# Tuning a nanobody against an ester cyclase

Target, an ester cyclase from the Terrabacteria group (possibly a single domain): MTVADIKSIAHQWTALWNAGSDLAVLDELVAPDFVSHSAPPGLPAGPEGVKAWVHIFKTAFPDVYSVVDDVIAEGDRVVERFHAGGTHRGDFFGIPPTGRSGEISGINIFRVVDGKVVEHWGNSDDMGLMQQLGVIPAMG

Starting binder, a 113-residue nanobody: QVQLQESGGGLVQAGGSLRLSCAASGNTDTVLFVGWYRQAPGKEREFVAAIMAMWMTFYADSVKGRFTISRDNAKNTVYLQMNSLKPEDTAVYYCASDLLSYWGQGTQVTVSS

Predicted complex (target, then binder):
Amino acid sequence: MTVADIKSIAHQWTALWNAGSDLAVLDELVAPDFVSHSAPPGLPAGPEGVKAWVHIFKTAFPDVYSVVDDVIAEGDRVVERFHAGGTHRGDFFGIPPTGRSGEISGINIFRVVDGKVVEHWGNSDDMGLMQQLGVIPAMG
Amino acid sequence: QVQLQESGGGLVQAGGSLRLSCAASGNTDTVLFVGWYRQAPGKEREFVAAIMAMWMTFYADSVKGRFTISRDNAKNTVYLQMNSLKPEDTAVYYCASDLLSYWGQGTQVTVSS
Repeated sequence: MTVADIKSIAHQWTALWNAGSDLAVLDELVAPDFVSHSAPPGLPAGPEGVKAWVHIFKTAFPDVYSVVDDVIAEGDRVVERFHAGGTHRGDFFGIPPTGRSGEISGINIFRVVDGKVVEHWGNSDDMGLMQQLGVIPAMG
Repeated sequence: QVQLQESGGGLVQAGGSLRLSCAASGNTDTVLFVGWYRQAPGKEREFVAAIMAMWMTFYADSVKGRFTISRDNAKNTVYLQMNSLKPEDTAVYYCASDLLSYWGQGTQVTVSS
């Protein structure tokens, strides 16, 4: 697997997190035994879990957009820096729509085996998002 | 509709610990976000900590490293473990949910020097 091939996995993953994306690609992109250390708990295993995860965000942010800012690959790991945003117009983990927009940045790390994502670690500015949506006041 | 009830407040010496509980009842299927806020006499209510879903936690800078928020879904209860307490932590502590639409009655925490 080339460096270009493994880097394309980050781009394919981030493309899922856009309004209008086709989630059928997840059956090809994500391994059946996929584990995320950052996904919401209680999701199904493998590609179905990622589909449910993306659906949560598309429901909450029907205009969601996500952009790859940088990609680094070494061995069986690919790391992406990204930013994403949208307007909060649907339910988001029990938070009713605020009508506010937000944009955050983050990093994802993927472990890739046989052209599929088998493991994921992510971190993003979740507190900044909650502050932008008005759920957590910046000053109390 | 959701009802929130705090418990676990009290008087404690500086350097001590307390655990607050926020028990949710009613339609708890929608209670995925719970925040703790506090208000000292003569001051504005301020954010302390929050938990979203099972795992996303948020803390005010003044409590990071000392306070830990956690959730027990089986009991529909959110906990705030408060360690290394300071006199400045003295306040009424409230839990809130759903964009601050549901609030508990509050529990007094008093930290003596």

The site was largely hydrophobic, formed by target loops around P40–P41, F93–P96 and V135–P137, plus a helix carrying D126, M127 and M130. The binder met it with all three CDRs and framework residues Y37 and F47. Numbering is sequential along each chain, with no antibody scheme.

All structures and binding effects here were computed, and none was measured. Each candidate was built on and compared with the best design so far, called the reference.

## 1. F58->M and Y59->R

The short version for F58->M with Y59->R: likely no change in binding. In the binder's CDR2, F58 had rested against target D126, M127, M130 and I136. Methionine kept the hydrophobic partners but lost D126, and binder M56 came away from target F93. Position 59 only grazed target M127 with either side chain. A flexible nonpolar residue apparently could cover much the same patch as the ring. The reference stayed.

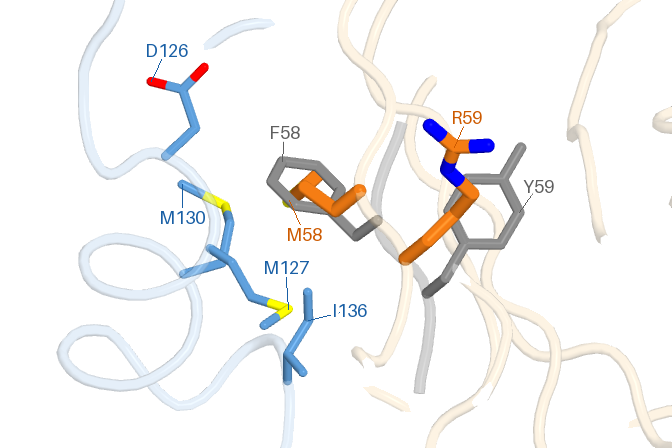
F58->M and Y59->R near target D126, M127, M130 and I136, with old side chains gray, new ones orange and target residues blue. Only one of the repeated predictions is pictured each time, with dashes for its possible hydrogen bonds; some don't hold up in repeat predictions, and the text doesn't count them.

## 2. M52->F and F58->M

With M52->F and F58->M in place, the binder was predicted to hold the target more loosely. Binder M52, in CDR2, had nestled against target F93, I95 and M130, but the variant had no reliable pose. Since F58->M had been tolerated in candidate 1, suspicion fell on the rigid ring at 52, although that change was not tested alone. Neither was kept.

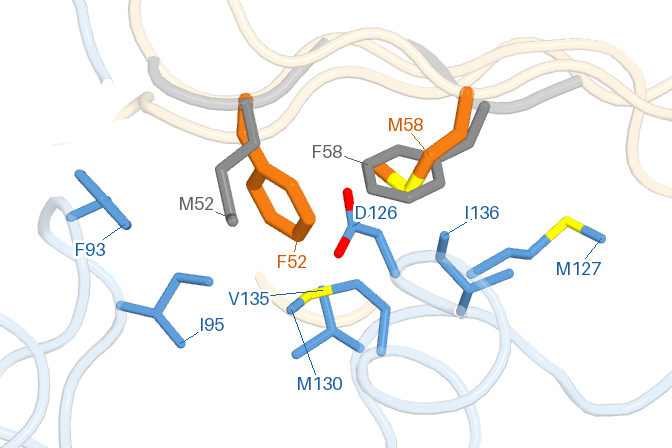
M52->F and F58->M among target F93, I95, D126, M127, M130 and I136.

## 3. F33->M

Introduced into the reference, F33->M produced no net change in predicted binding. This CDR1 position lay against target V135 and I136 both before and after. Those aliphatic partners seemed to need a nonpolar neighbor without requiring an aromatic one. F33 stayed.

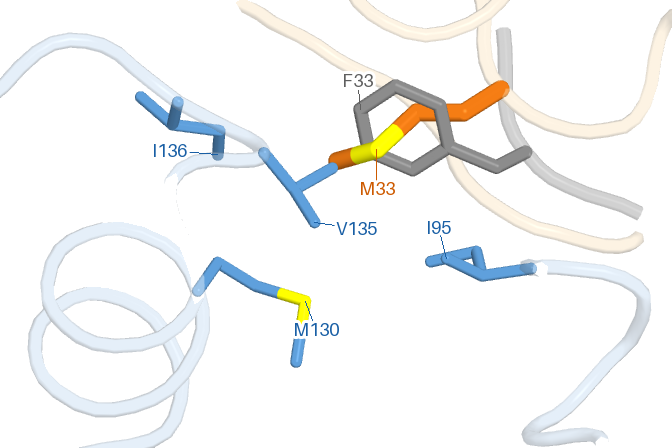
F33->M beside target I95, M130, V135 and I136.

## 4. F58->H and L99->I

The changes were F58->H and L99->I, and the modelled hold on the target was looser. Binder F58 had covered the target helix and I136, while L99 in CDR3 had touched target T98 and V135. No dependable pose emerged. A polar histidine may have suited the methionine-rich patch poorly, or the branched isoleucine may have constrained CDR3. The pair could not be separated, and both were dropped.

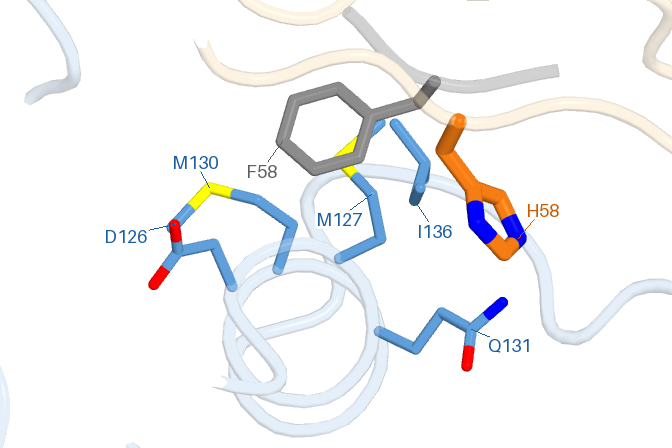
F58->H near target D126, M127, M130 and I136.

## 5. T30->P and W55->V

Next to the reference, the variant with T30->P and W55->V was predicted to bind about equally well. Position 30 in CDR1 made no lasting target contact either way. In CDR2, the broad W55 ring had lain on target P40 and P41, whereas valine reached only P41. Binder F33 also lost target I136. The contacts did not explain why these losses cost so little. The reference was unchanged.

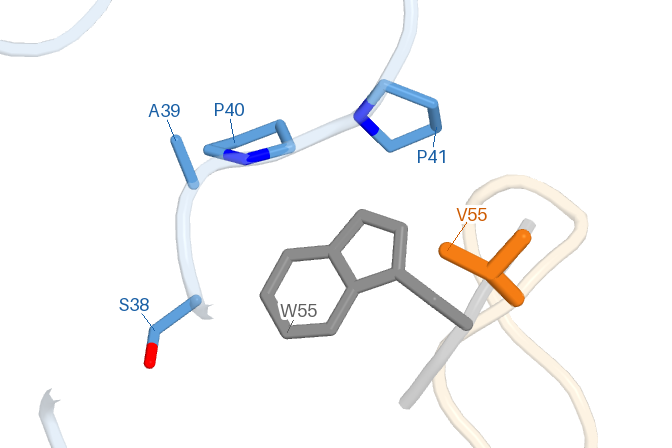
W55->V beside target S38, A39, P40 and P41.

## 6. F33->P and A53->G

As a result of F33->P and A53->G, predicted affinity decreased. Binder F33 had leaned on target V135 and I136, and A53 in CDR2 had brushed target F93. The variant could not be placed with confidence. Proline removes a large side chain and a backbone NH, while glycine makes a loop more flexible, so either could have disturbed the binding surface. Both were discarded.

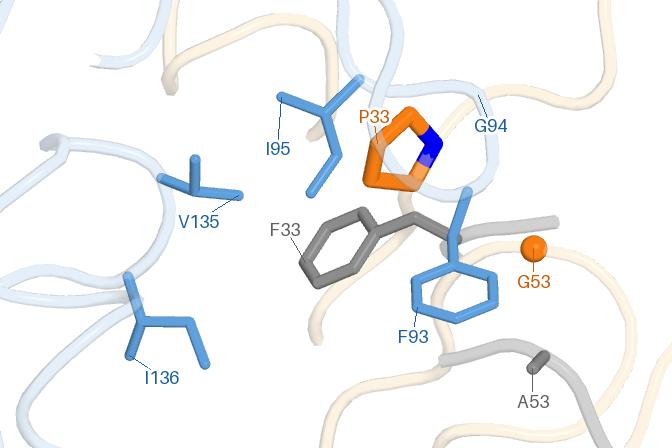
F33->P and A53->G near target F93, G94, I95, V135 and I136.

## 7. L32->Y

The short version for L32->Y: binding likely stayed the same. Leucine in CDR1 had contacted only target G94, and the larger tyrosine extended to I95 and P96. Covering more of this loop evidently did not guarantee a gain, and the change was left behind.

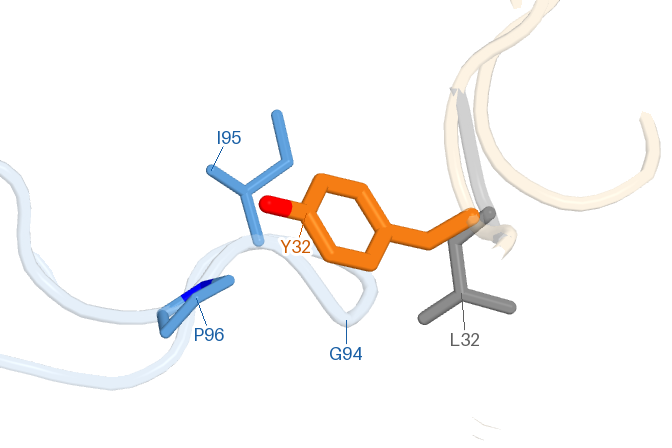
L32->Y by target G94, I95 and P96, with the old binder laid onto the new pose.

## 8. L32->K and L99->G

Once L32->K and L99->G were made, the binder was predicted to grip the target more tightly. Binder K32 lay against target G94 as leucine had, while G99 gave up the contacts with target T98 and V135. The contacts therefore offered no explanation. Lysine may have suited a partly exposed position, or glycine may have let CDR3 settle better, but neither was isolated. This became the reference.

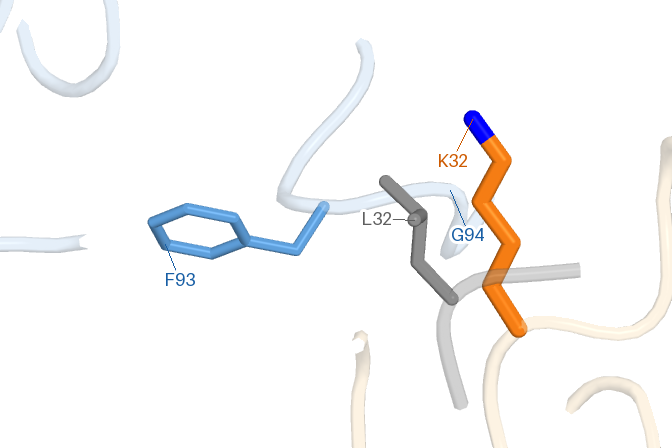
L32->K beside target F93 and G94.

## 9. K32->N and F33->M

Made together in the reference, K32->N and F33->M produced a loss in predicted binding. Binder N32 kept the contact with target G94 and added a hydrogen bond to its backbone, while M33 retained target V135 and I136. F33->M had been neutral on the starting design, which hinted that losing lysine mattered, though the background now differed. A new hydrogen bond may barely repay the cost of shedding water. The reference stood.

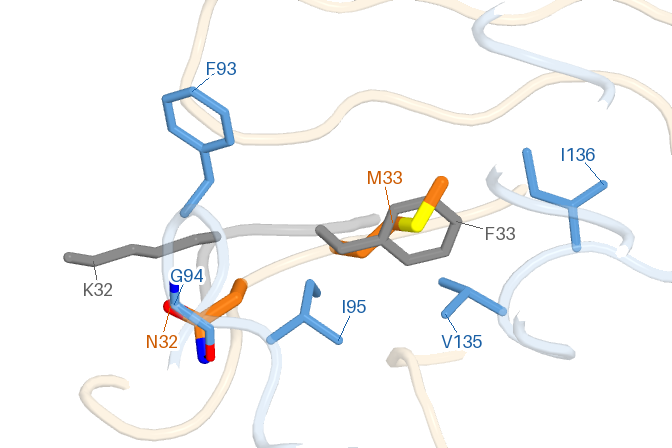
K32->N and F33->M near target F93, G94, I95, V135 and I136.

## 10. W55->F

The change was W55->F, and the computed hold was neither tighter nor looser. In this reference, binder W55 touched target P40, P41 and F93. Phenylalanine kept the prolines and lost F93. Together with the earlier valine, this suggested that the position accepted nonpolar side chains of several sizes. Tryptophan remained.

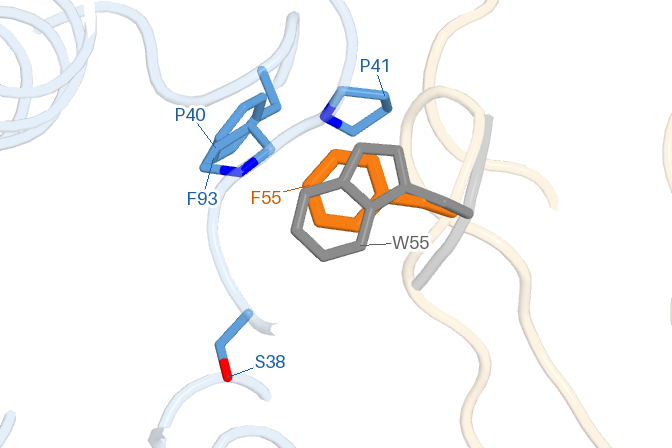
W55->F near target S38, P40, P41 and F93.

## 11. D98->G

Compared with the reference, the D98->G variant was predicted to bind better. The CDR3 aspartate had sat against target P96, whereas glycine only skimmed P96 and G94.

Contacts shifted elsewhere too. Binder F33 formed a backbone-to-backbone hydrogen bond with target F93 but lost I136. Binder F47 traded target M127 for P137, and binder M54 reached target P41. Removing a carboxylate from beside a nonpolar proline plausibly eased a desolvation cost and let the binder reseat. This became the reference.

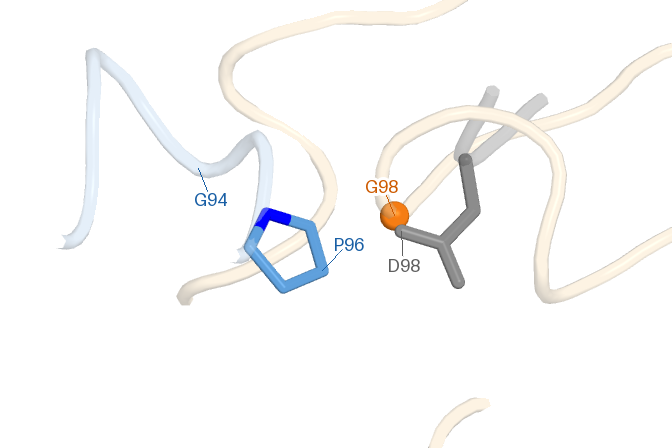
D98->G beside target G94 and P96.

## 12. Y59->F

After Y59->F, predicted affinity held. Both rings made only glancing contact with target M127, so the hydroxyl seemed to add little at this edge of CDR2. The backbone hydrogen bond between binder F33 and target F93 disappeared without an evident penalty. The change was not kept.

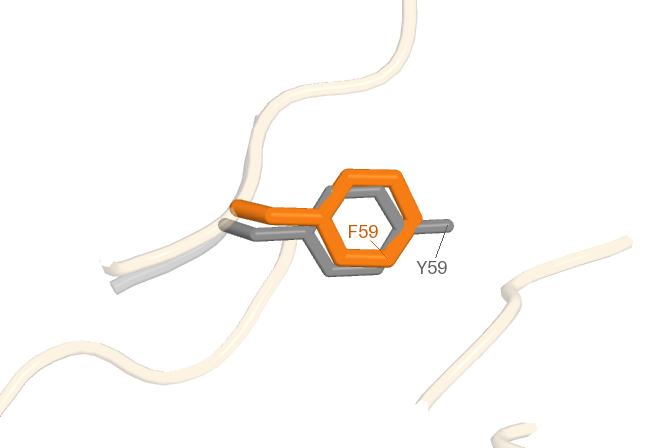
Y59->F, with no target residue close enough to be drawn.

## 13. A50->I

The short version for A50->I: likely much worse binding. The small CDR2 alanine had only just reached target I136, and with isoleucine there was no trustworthy pose. Light contact apparently did not mean spare room. A bulky, branched side chain may have crowded the target or neighboring binder residues. A50 stayed.

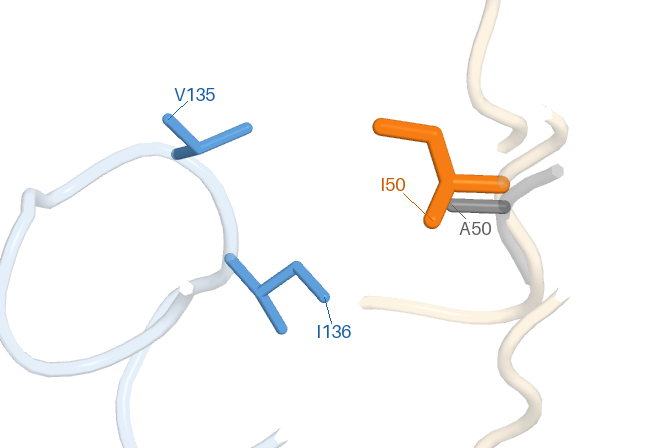
A50->I near target V135 and I136.

## 14. T30->N and L100->E

With T30->N and L100->E installed, the binder was expected to bind more loosely. Position 30 grazed target G94 before and after. In CDR3, L100 had been seated on target V135, but glutamate only brushed V135 and P137. Putting a charge beside this hydrophobic loop seemed the likelier cause, though the changes were only tested together. Neither was carried forward.

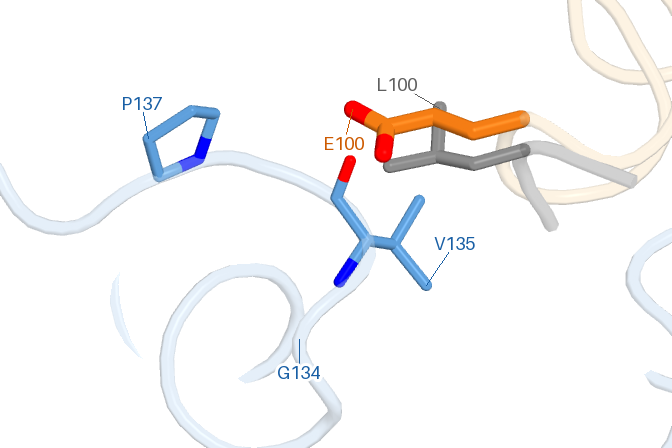
L100->E beside target G134, V135 and P137.

## 15. M56->R and G98->H

Introduced into the reference, M56->R and G98->H produced a large gain in predicted binding. Binder M56 had by now been lying against target D126, a nonpolar side chain beside a charged one. Arginine formed a salt bridge with D126 and a hydrogen bond to the backbone of target S38. Binder H98 rested on target P96, which glycine had hardly reached.

Binder W55 also gained a hydrogen bond to the S38 backbone, and binder F33 picked up target M130 and I136, while binder M54 lost target P41. Charge pairing was an appealing explanation, but histidine may also have contributed by covering the proline without aspartate's negative charge. Both changes entered the new reference.

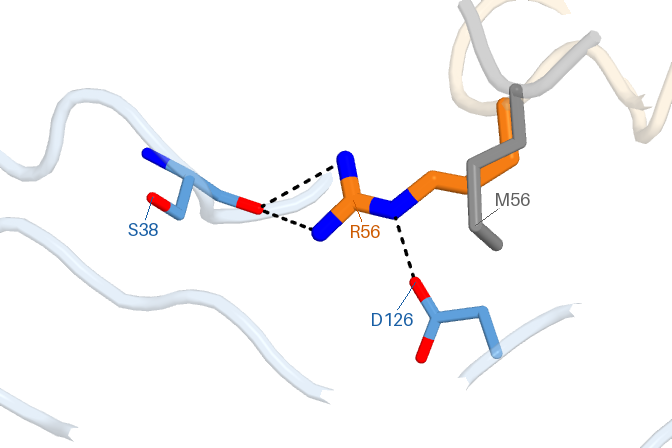
M56->R beside target S38 and D126.

## 16. M52->Q

The change was M52->Q, and the modelled hold became far looser. Binder M52 had been tucked against target F93 and M130, and the glutamine variant yielded no convincing pose. Glutamine is close to methionine in size, so the likely problem was a polar amide in a greasy spot. Taken with candidate 2, this suggested that both shape and hydrophobicity mattered here. M52 was retained.

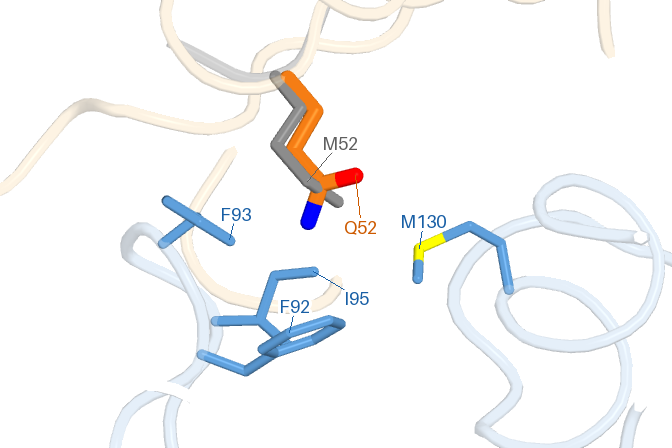
M52->Q among target F92, F93, I95 and M130.

## 17. Y59->F

Next to the updated reference, Y59->F was predicted to bind equally well. As in candidate 12, either ring just brushed target M127, consistent with a peripheral position. Y59 stayed.

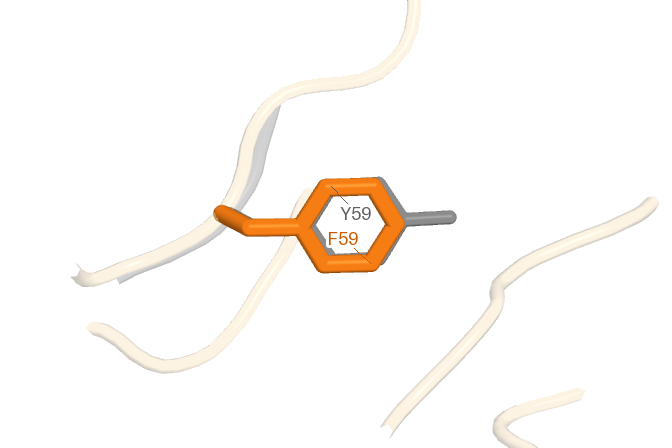
Y59->F, with no target residue near enough to be shown.

## The final design and what the target wants

The best design was candidate 15: QVQLQESGGGLVQAGGSLRLSCAASGNTDTVKFVGWYRQAPGKEREFVAAIMAMWRTFYADSVKGRFTISRDNAKNTVYLQMNSLKPEDTAVYYCASHGLSYWGQGTQVTVSS

It carried L32->K, M56->R, D98->H (by way of glycine) and L99->G. It was predicted to bind far better than the start, with a confidently modelled interface.

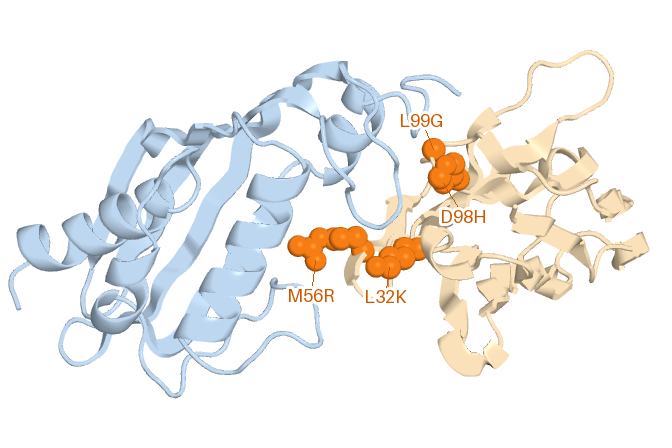
The final complex, with the target pale blue, the binder pale orange and side chains that differ from the start as orange spheres.

The predictions favored a nonpolar core over target F93, I95, M127, M130 and V135–P137. Binder M52 looked best left as methionine, and position 50 needed to stay small. Positions 33 and 58 suited phenylalanine, with methionine tolerated in some designs. Binder F47 and L100 covered the V135–P137 loop, while binder Y37 and F33 hydrogen-bonded to the backbones of target V135 and F93, respectively.

Around that core, the models favored R56 facing target D126 and S38, H98 on target P96, and K32 with G99, although each arrived as part of a pair. Position 55 accepted several nonpolar residues against the target's P40–P41 loop, with tryptophan adding backbone hydrogen bonds to S38 and A39 in the final model. Position 59 appeared permissive.

The predictions argued most clearly against bulk at binder position 50, a polar residue at 52 and aspartate at 98. Paired changes also cast doubt on asparagine at 32, proline at 33, phenylalanine at 52, histidine at 58 and glutamate at 100. Overall, they favored matching each side chain to its local surface over simply adding contacts.